Sequence changes in an 86-residue minibinder against UPF0250 protein DD827_04520

The target was UPF0250 protein DD827_04520 from Gammaproteobacteria.

Target sequence: MTEETENCEEDTLFEFPCEFPIKVMGADQEKLSEVLREALQQHSPECVDREFTLRPSSKGRFVGITVTITATSKPQLDAIYQALSDSKEVLVAL

Starting binder, the first parent sequence: QKLFERFLRKLIELAKKPPSGVIKALQEFQKELRKRISTLRSIAIAMLELIKAFLKNFSKYTNDSELKERLELYAEFYEDIVLESQ

Folding the sequences together gives this model.
Amino acid sequence: MTEETENCEEDTLFEFPCEFPIKVMGADQEKLSEVLREALQQHSPECVDREFTLRPSSKGRFVGITVTITATSKPQLDAIYQALSDSKEVLVAL
Amino acid sequence: QKLFERFLRKLIELAKKPPSGVIKALQEFQKELRKRISTLRSIAIAMLELIKAFLKNFSKYTNDSELKERLELYAEFYEDIVLESQ
């Protein structure tokens, strides 16, 4: 068995723990950041201080934020995405 | 595959009435994809393909320009993900 550096982006068997990139879109950078941080505080507190990569969209109509977390279970991920889905500040979460 | 065709038909049907459900159906498609696919790039590719297929004949389904603009915004989001992942 070789070392595998999996981050949940590949079409291989998915095992926890794994590095999992979360991408969100919203119109208001500050509010979007707050919602994402709150979701992490609630459901992935060990990752609450993870770096957000912010990127304005190519036409400047939204901001994208990426954070990579250490996902520990499917229910944890589901809880994070539910919290994001409940917020009006999150236009898309992937 | 049958999931793609089912949701494309669903989007077309929803556009002929109040089209507010089109966005919800798109989000439902993404949720179904996440049950089957673990990589962001592969999901974004499938989402982009569905949006492009629907937009190809958009004017035949509806004249809601606000919906079209919102779908183009979604496409930009998924396209950026695809390009970032190369």

Every structure and every binding outcome described here was computed, and none was measured.

The first design carried three binder mutations, Arg34→Glu in helix 2 and Phe77→Tyr and Ile81→Met in helix 4. In the parent sequence, Arg34 packed on target Phe20, Phe77 spread over target Lys23, Met25, Phe62, Val92 and Leu94, and Ile81 rested on Lys23. The triple variant's predicted engagement with the target likely faded severely, and the parent sequence was kept. No trustworthy placement was modelled, so new contacts cannot be described. The charge reversal at 34 and the added hydroxyl at 77 may both have been unwelcome, but their shares cannot be separated.

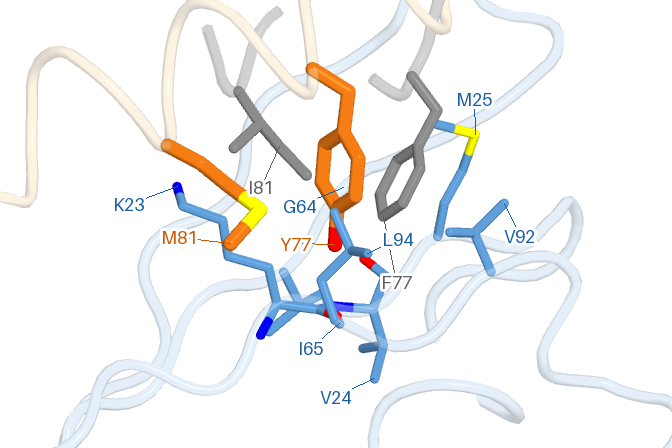
Close-up of Phe77→Tyr and Ile81→Met, with the old side chains in gray, the new ones in orange and target residues Lys23, Val24, Met25, Gly64, Ile65, Val92 and Leu94 in blue. These views use one predicted model apiece and draw its polar contacts as dashes; the text goes by what most predictions agree on, which may be fewer bonds.

The next design carried Gln30→Trp in helix 2. Gln30 had hydrogen-bonded to the backbone of target Ala93 and packed on Leu94. It seems that Gln30→Trp, when placed in the parent sequence, was unfavorable to predicted binding, and it was not kept. Trp30 packed on target Tyr81 and Leu94 but no longer made the hydrogen bond. Nearby, binder Ile81 gained contact with Leu94 while Phe77 lost it. A likely reason is that the indole's added surface did not repay the lost polar contact.

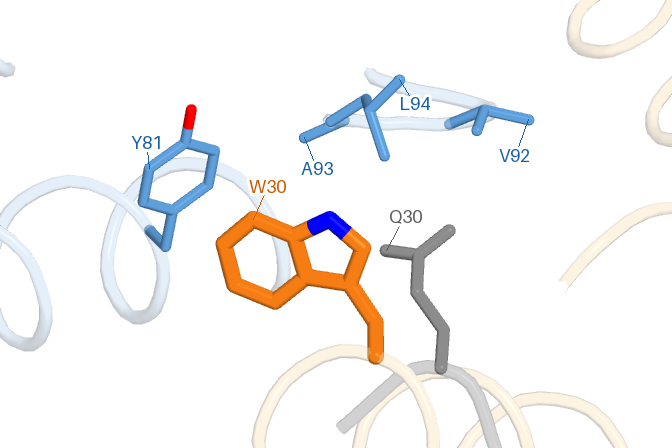
Close-up of Gln30→Trp beside target residues Tyr81, Val92, Ala93 and Leu94.

Another design carried Leu73→Gly in helix 4, where the leucine had packed on target Arg61 and Phe62. Predicted outcome for Leu73→Gly: a large gain of affinity. The mutation was carried forward into a new parent sequence. Gly73 only grazed target Met25 and Phe62, and the whole binder shifted. Arg34 now hydrogen-bonded to the backbone of Ala93, and Glu66 formed a salt bridge with Arg61, although Arg70 came near that same arginine with like charge. Tyr74 gave up its hydrogen bond to the backbone of Leu91, and Glu76 and Phe77 left Phe62. Removing the bulky side chain probably allowed this different fit.

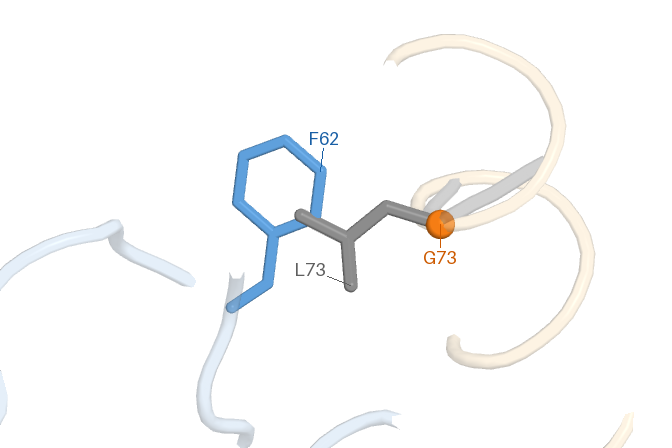
Close-up of Leu73→Gly near target Phe62, with the old binder laid onto the new pose.

The following design combined Arg34→His in helix 2 with Glu76→Tyr in helix 4. Arg34 had hydrogen-bonded to the backbone of target Ala93 and packed on Leu94. Glu76 had packed on Ser58 and hydrogen-bonded to both its backbone and its side chain. The double variant's predicted engagement with the target likely faded severely, and the parent sequence stood. His34 made only slight contact with target Cys8 and Leu94, while Tyr76 moved to Arg55 and Ser57 and hydrogen-bonded to the backbone of Pro56. Both original polar anchors were gone, which plausibly explains the loss without dividing it between them.

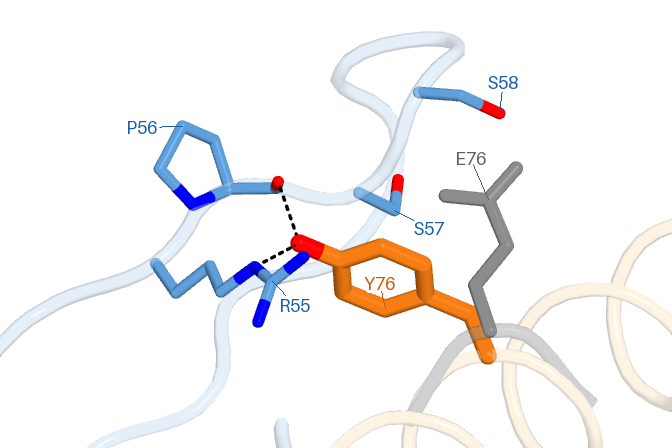
Close-up of Glu76→Tyr with target residues Arg55, Pro56, Ser57 and Ser58.

The next design paired Ser38→Tyr, in the loop between helices 2 and 3, with Asp80→Asn in helix 4. Ser38 had packed on target Glu10, and Asp80 had formed a salt bridge with target Arg55. It seems that the pair, when placed in the parent sequence, was favorable to predicted binding, and both mutations were carried forward. Tyr38 touched Glu10 only lightly, and Asn80 still packed on Arg55 but without the ionic partnership. These contacts do not explain the improvement, and neither mutation can be credited alone.

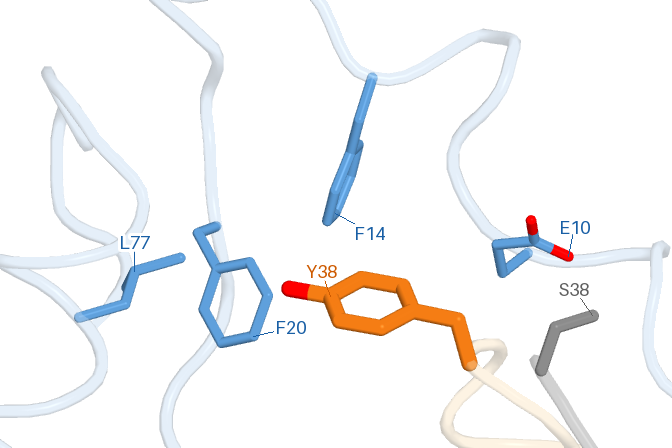
Close-up of Ser38→Tyr with target residues Glu10, Phe14, Phe20 and Leu77.

A further design carried Asn63→Ser, in the loop before helix 4, where the asparagine had no lasting contact with the target. Predicted outcome for Asn63→Ser: no meaningful change in affinity. The mutation was not carried forward. Ser63 also stayed clear of the target, so exchanging one small polar side chain for another there probably had little to disturb.

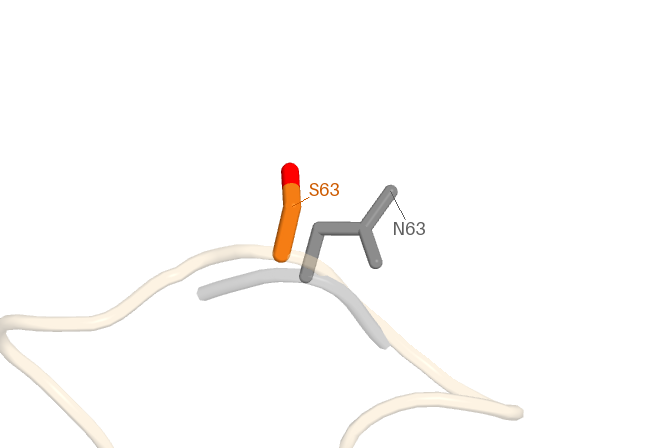
Close-up of Asn63→Ser, with no target residue close enough to be drawn.

The next design joined Tyr38→Arg in the loop to Arg70→His and Phe77→Leu in helix 4. Tyr38 had touched target Glu10 lightly, Arg70 had packed on Arg61 despite their like charges, and Phe77 had covered Lys23, Val24, Met25, Gly64 and Val92. The triple variant's predicted engagement with the target likely faded severely, and the parent sequence was retained. Arg38 packed on target Leu13, His70 on Phe62, and Leu77 on Met25 alone. The binder also shifted, with Arg34 and Ile43 losing Leu94. The smaller, non-aromatic side chain at 77 may have contributed, though three mutations changed together.

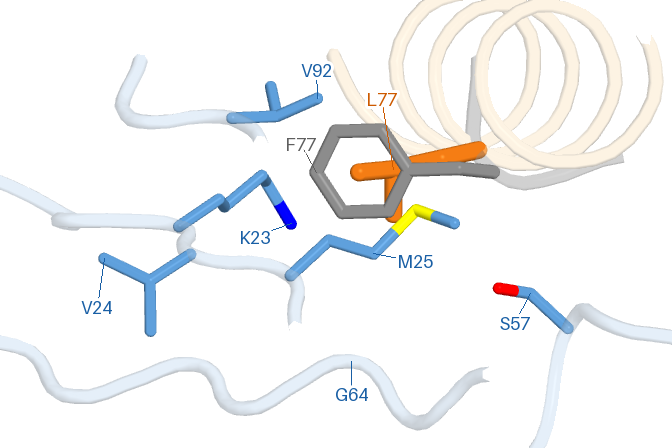
Close-up of Phe77→Leu with target residues Lys23, Val24, Met25, Ser57, Gly64 and Val92.

Another design combined Arg34→Glu in helix 2 with Tyr78→Asn in helix 4. Arg34 had packed on target Leu94, and Tyr78 on Val92 and Leu94. It seems that the pair, when placed in the parent sequence, was strongly unfavorable to predicted binding, and neither mutation was kept. The model gave no dependable placement from which to read new contacts. Reversing the charge at 34 and replacing an aromatic ring with a small polar group at 78 are both plausible causes.

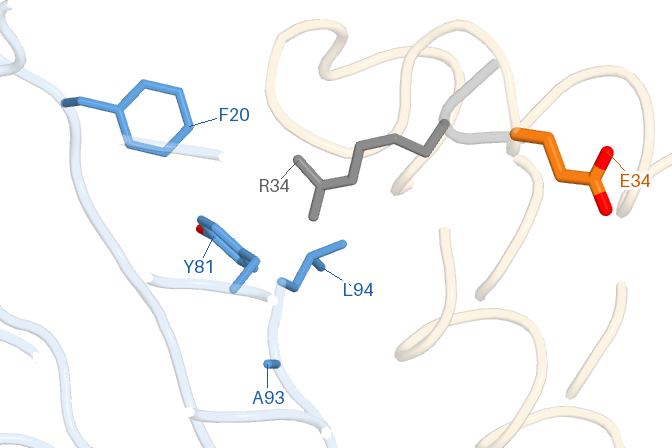
Close-up of Arg34→Glu with target residues Phe20, Tyr81, Ala93 and Leu94, the variant laid onto the earlier design's pose.

The next design carried Gln1→Ser at the start of the chain, Ile37→Gly in the loop after helix 2, and Ser85→His near the end of helix 4. None of the three original residues had a stable contact with the target. Predicted outcome for the three together: a gain of affinity. All three were carried forward. Ser1 and Gly37 remained away from the target, while His85 packed on target Lys23. That added contact may have helped, but no variant tested the three mutations separately.

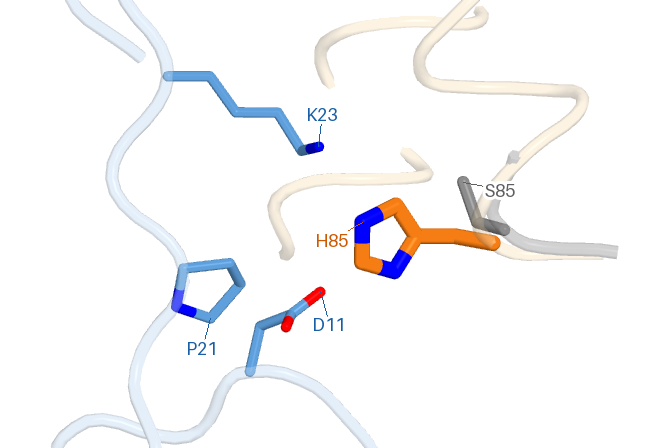
Close-up of Ser85→His with target residues Asp11, Pro21 and Lys23.

A design with Ile23→Val in helix 2 followed. Ile23 had no steady contact with the target. The Ile23→Val variant's predicted engagement with the target likely faded, and the mutation was dropped. Val23 made no target contact either, yet in helix 4 Glu69 gained packing on Arg61, Arg70 moved away from Arg61, and Tyr74 lost Phe62. The slightly smaller side chain may have acted indirectly, through the binder's own fold, but the contacts do not settle this.

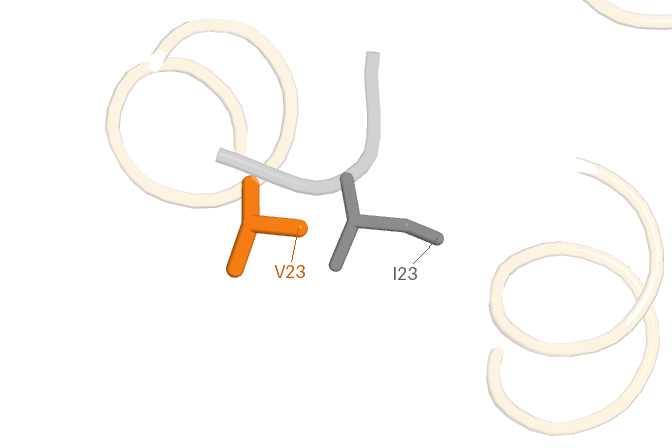
Close-up of Ile23→Val, with no target residue close enough to be drawn.

The next design repeated Ile23→Val and added Tyr78→His and Leu83→Arg in helix 4. Ile23 and Leu83 had no steady target contacts, whereas Tyr78 packed on target Val92 and Leu94. It seems that this combination, when placed in the parent sequence, was strongly unfavorable to predicted binding, and none of it was kept. His78 only brushed Val92 and Leu94, and positions 23 and 83 still lacked contacts. Glu72 gained a salt bridge with Lys59 and Glu84 packed on Arg55, but Arg70 left Arg61 and Tyr74 left Phe62. The smaller, more polar ring at 78 probably suited the nonpolar pair poorly.

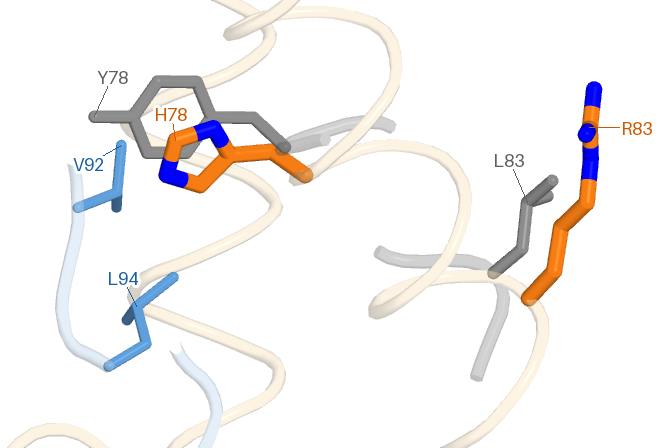
Close-up of Tyr78→His and Leu83→Arg with target residues Val92 and Leu94.

Tyr78→His was also placed beside Thr39→Ser, in the loop before helix 3. Thr39 had made slight contact with target Glu10, and Tyr78 again covered Val92 and Leu94. Predicted outcome for the pair: a large loss of affinity. The parent sequence was unchanged. Ser39 lost its light touch on Glu10, His78 again met its two neighbors only weakly, and Arg70 and Tyr74 withdrew from Arg61 and Phe62. Weakened nonpolar packing at 78 is a reasonable inference, although this design did not isolate it.

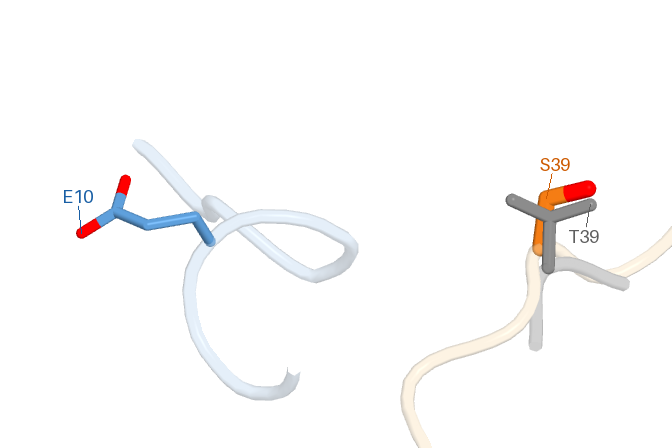
Close-up of Thr39→Ser with target Glu10.

The next design carried Glu76→Asp in helix 4. Glu76 had packed on target Ser57 and Ser58 and hydrogen-bonded to the backbone and side chain of Ser58. The Glu76→Asp variant's predicted engagement with the target likely faded, and the mutation was rejected. Asp76 kept both hydrogen bonds and the packing on Ser57 but lost the packing on Ser58. Glu72 gained a salt bridge with Lys59, while Arg70 and Tyr74 lost contacts with Arg61 and Phe62. With charge preserved, the shorter side chain is the likeliest source of the poorer fit.

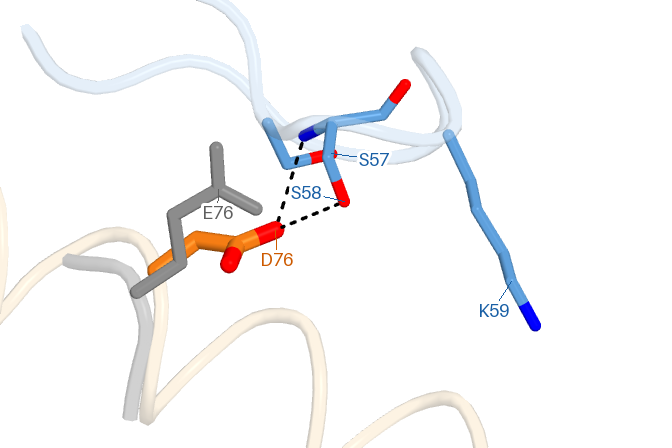
Close-up of Glu76→Asp with target residues Ser57, Ser58 and Lys59.

Another design combined Gln27→Lys in helix 2, Thr39→Ser in the loop, and Arg70→Ile in helix 4. Gln27 had lightly touched target Leu91 and Val92, Thr39 had touched Glu10, and Arg70 had packed on Arg61 and Phe62 while facing the like charge of Arg61. It seems that the three together, when placed in the parent sequence, were inconsequential for predicted binding, and none was adopted. Lys27 hydrogen-bonded to the backbone of Leu91, Ser39 lost its contact, and Ile70 kept the packing on Arg61 and Phe62 without the charge clash. Small effects may have offset one another.

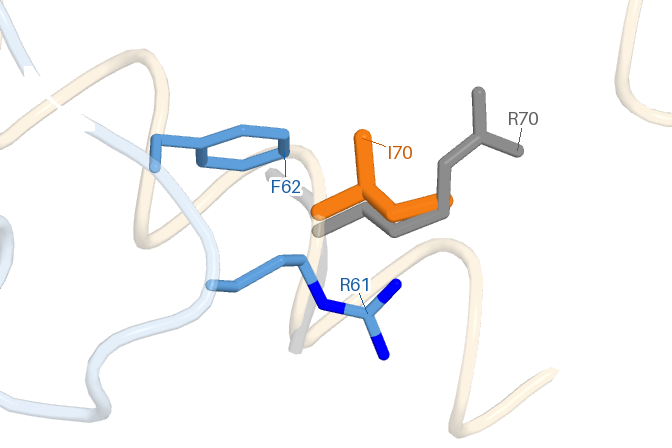
Close-up of Arg70→Ile with target residues Arg61 and Phe62.

The next design carried two helix 3 mutations, Leu40→Phe and Ile43→Trp. Leu40 had packed on target Lys23 and Leu94, and Ile43 on Leu94. Predicted outcome for the pair: a large loss of affinity. Neither was kept. Phe40 and Trp43 touched the same target residues as before, but Gln30 and Arg34 lost their packing on Leu94, even as Phe77 and Ile81 gained it. The larger rings may have crowded their neighbors, an effect that cannot be assigned to one position.

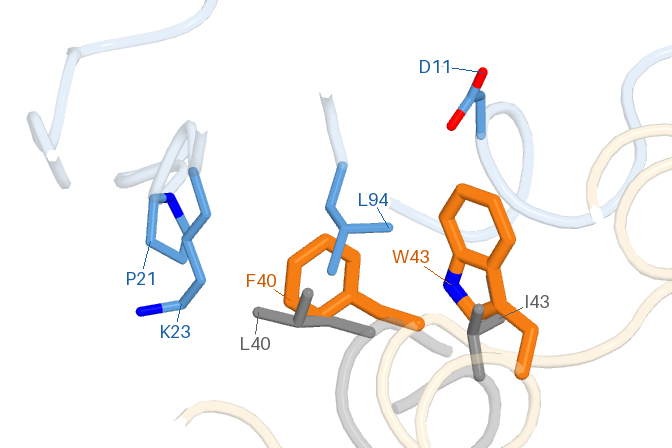
Close-up of Leu40→Phe and Ile43→Trp with target residues Asp11, Pro21, Lys23 and Leu94.

Gln27→Lys was then placed alone in the parent sequence, where Gln27 made light contact with target Leu91 and Val92. The Gln27→Lys variant's predicted engagement with the target likely remained steady, and the mutation was not carried forward. Lys27 again hydrogen-bonded to the backbone of Leu91. That bond probably added little beyond the contacts it replaced.

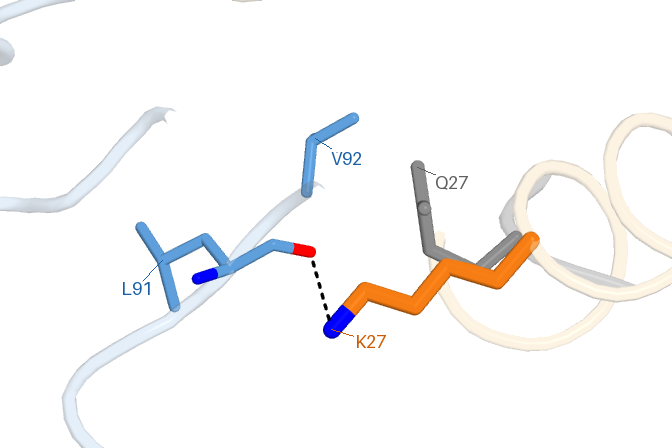
Close-up of Gln27→Lys with target residues Leu91 and Val92.

The next design carried Lys2→Ala in helix 1, where the lysine had no stable contact with the target. It seems that Lys2→Ala, when placed in the parent sequence, was inconsequential for predicted binding, and the parent sequence was retained. Ala2 made no steady contact either, so the lost positive charge apparently had no important partner on the target.

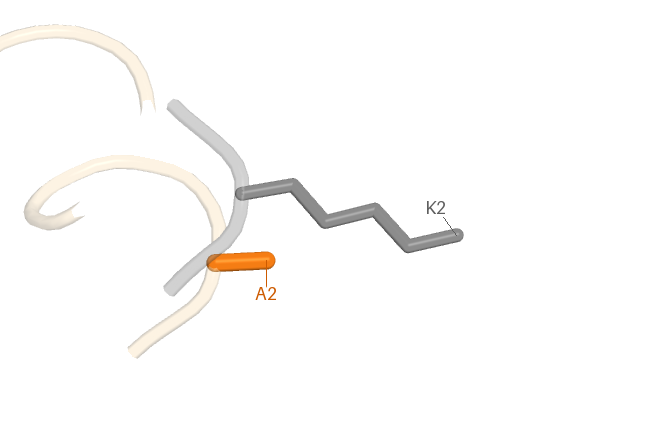
Close-up of Lys2→Ala, with no target residue close enough to be drawn.

Another design carried Ser42→Gly in helix 3, where the serine had lacked a steady target contact. Predicted outcome for Ser42→Gly: no meaningful change in affinity. It was not adopted. Gly42 made no steady contact, and removing so small a side chain probably altered little at the interface.

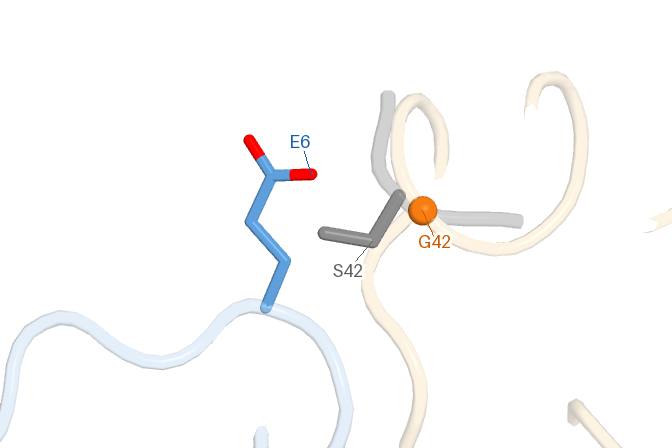
Close-up of Ser42→Gly with target Glu6.

The next design combined Leu40→Ile in helix 3 with Tyr78→His in helix 4. Leu40 had packed on target Lys23 and Leu94, and Tyr78 on Val92 and Leu94. The double variant's predicted engagement with the target likely faded severely, and the parent sequence was kept. Ile40 retained Leu94 but lost Lys23, and His78 again made only weak contact. Gln27 gained a hydrogen bond to the backbone of Leu91, Glu72 a salt bridge with Lys59, and Ile81 packing on Leu94, while Arg70 and Tyr74 lost Arg61 and Phe62. Poorer nonpolar packing at 40, 78 or both may explain the result.

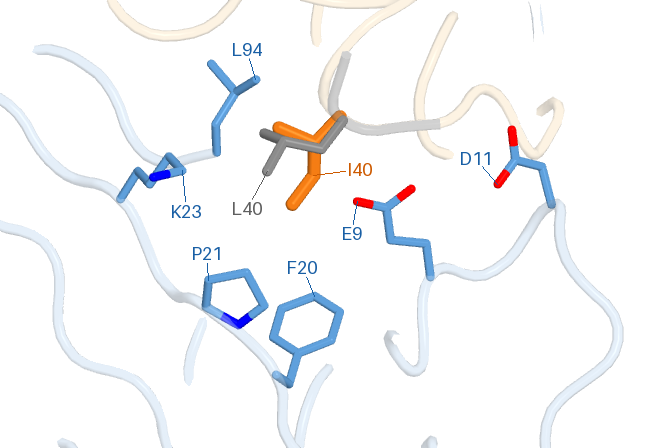
Close-up of Leu40→Ile with target residues Glu9, Asp11, Phe20, Pro21, Lys23 and Leu94.

The best design overall was therefore the parent sequence carrying Gln1→Ser, Ile37→Gly, Ser38→Tyr, Leu73→Gly, Asp80→Asn and Ser85→His. Its predicted binding was much stronger than that of the starting binder.

Best binder sequence: SKLFERFLRKLIELAKKPPSGVIKALQEFQKELRKRGYTLRSIAIAMLELIKAFLKNFSKYTNDSELKERLEGYAEFYENIVLEHQ

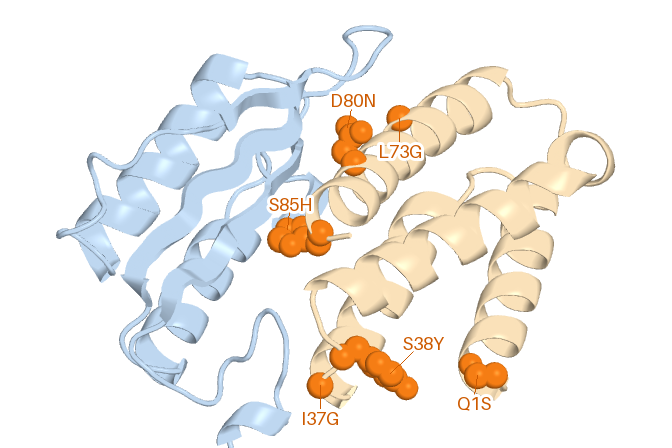
The whole final complex, with the target in pale blue, the binder in pale orange and the side chains that differ from the starting binder shown as orange spheres.

The predictions favored a binder that presented a nonpolar face to target Lys23, Met25, Val92 and Leu94, with polar groups around it. Phe77 and Tyr78 in helix 4 were central to that face. Every design that replaced either one was predicted to be much worse, always alongside other mutations, so a large aromatic side chain is the safer choice at both, with Phe preferred over Tyr at 77. Leu40 and Ile43 supplied medium-sized nonpolar packing, and the variants tried there also did badly in combination.

At the polar positions, the predictions favored Gln30 and Arg34, which both hydrogen-bonded to the backbone of Ala93, and Glu76, which paired with Ser58. Gln30→Trp and Glu76→Asp were unfavorable on their own, so neither added bulk nor retained charge made up for a changed fit. Replacing Arg34 with Glu or His appeared only in poor combinations. Near Arg61, acidic Glu66 and Glu69 formed salt bridges, while position 70 tolerated Ile in a neutral combination.

The clearest single improvement was glycine at 73, which suggests avoiding bulk there. Extra contacts were not a reliable guide, since the added hydrogen bond of Lys27 brought no predicted gain. Nor was distance from the target a guarantee of safety, since Ile23→Val was unfavorable without touching it, whereas changes at 2, 42 and 63 made little difference.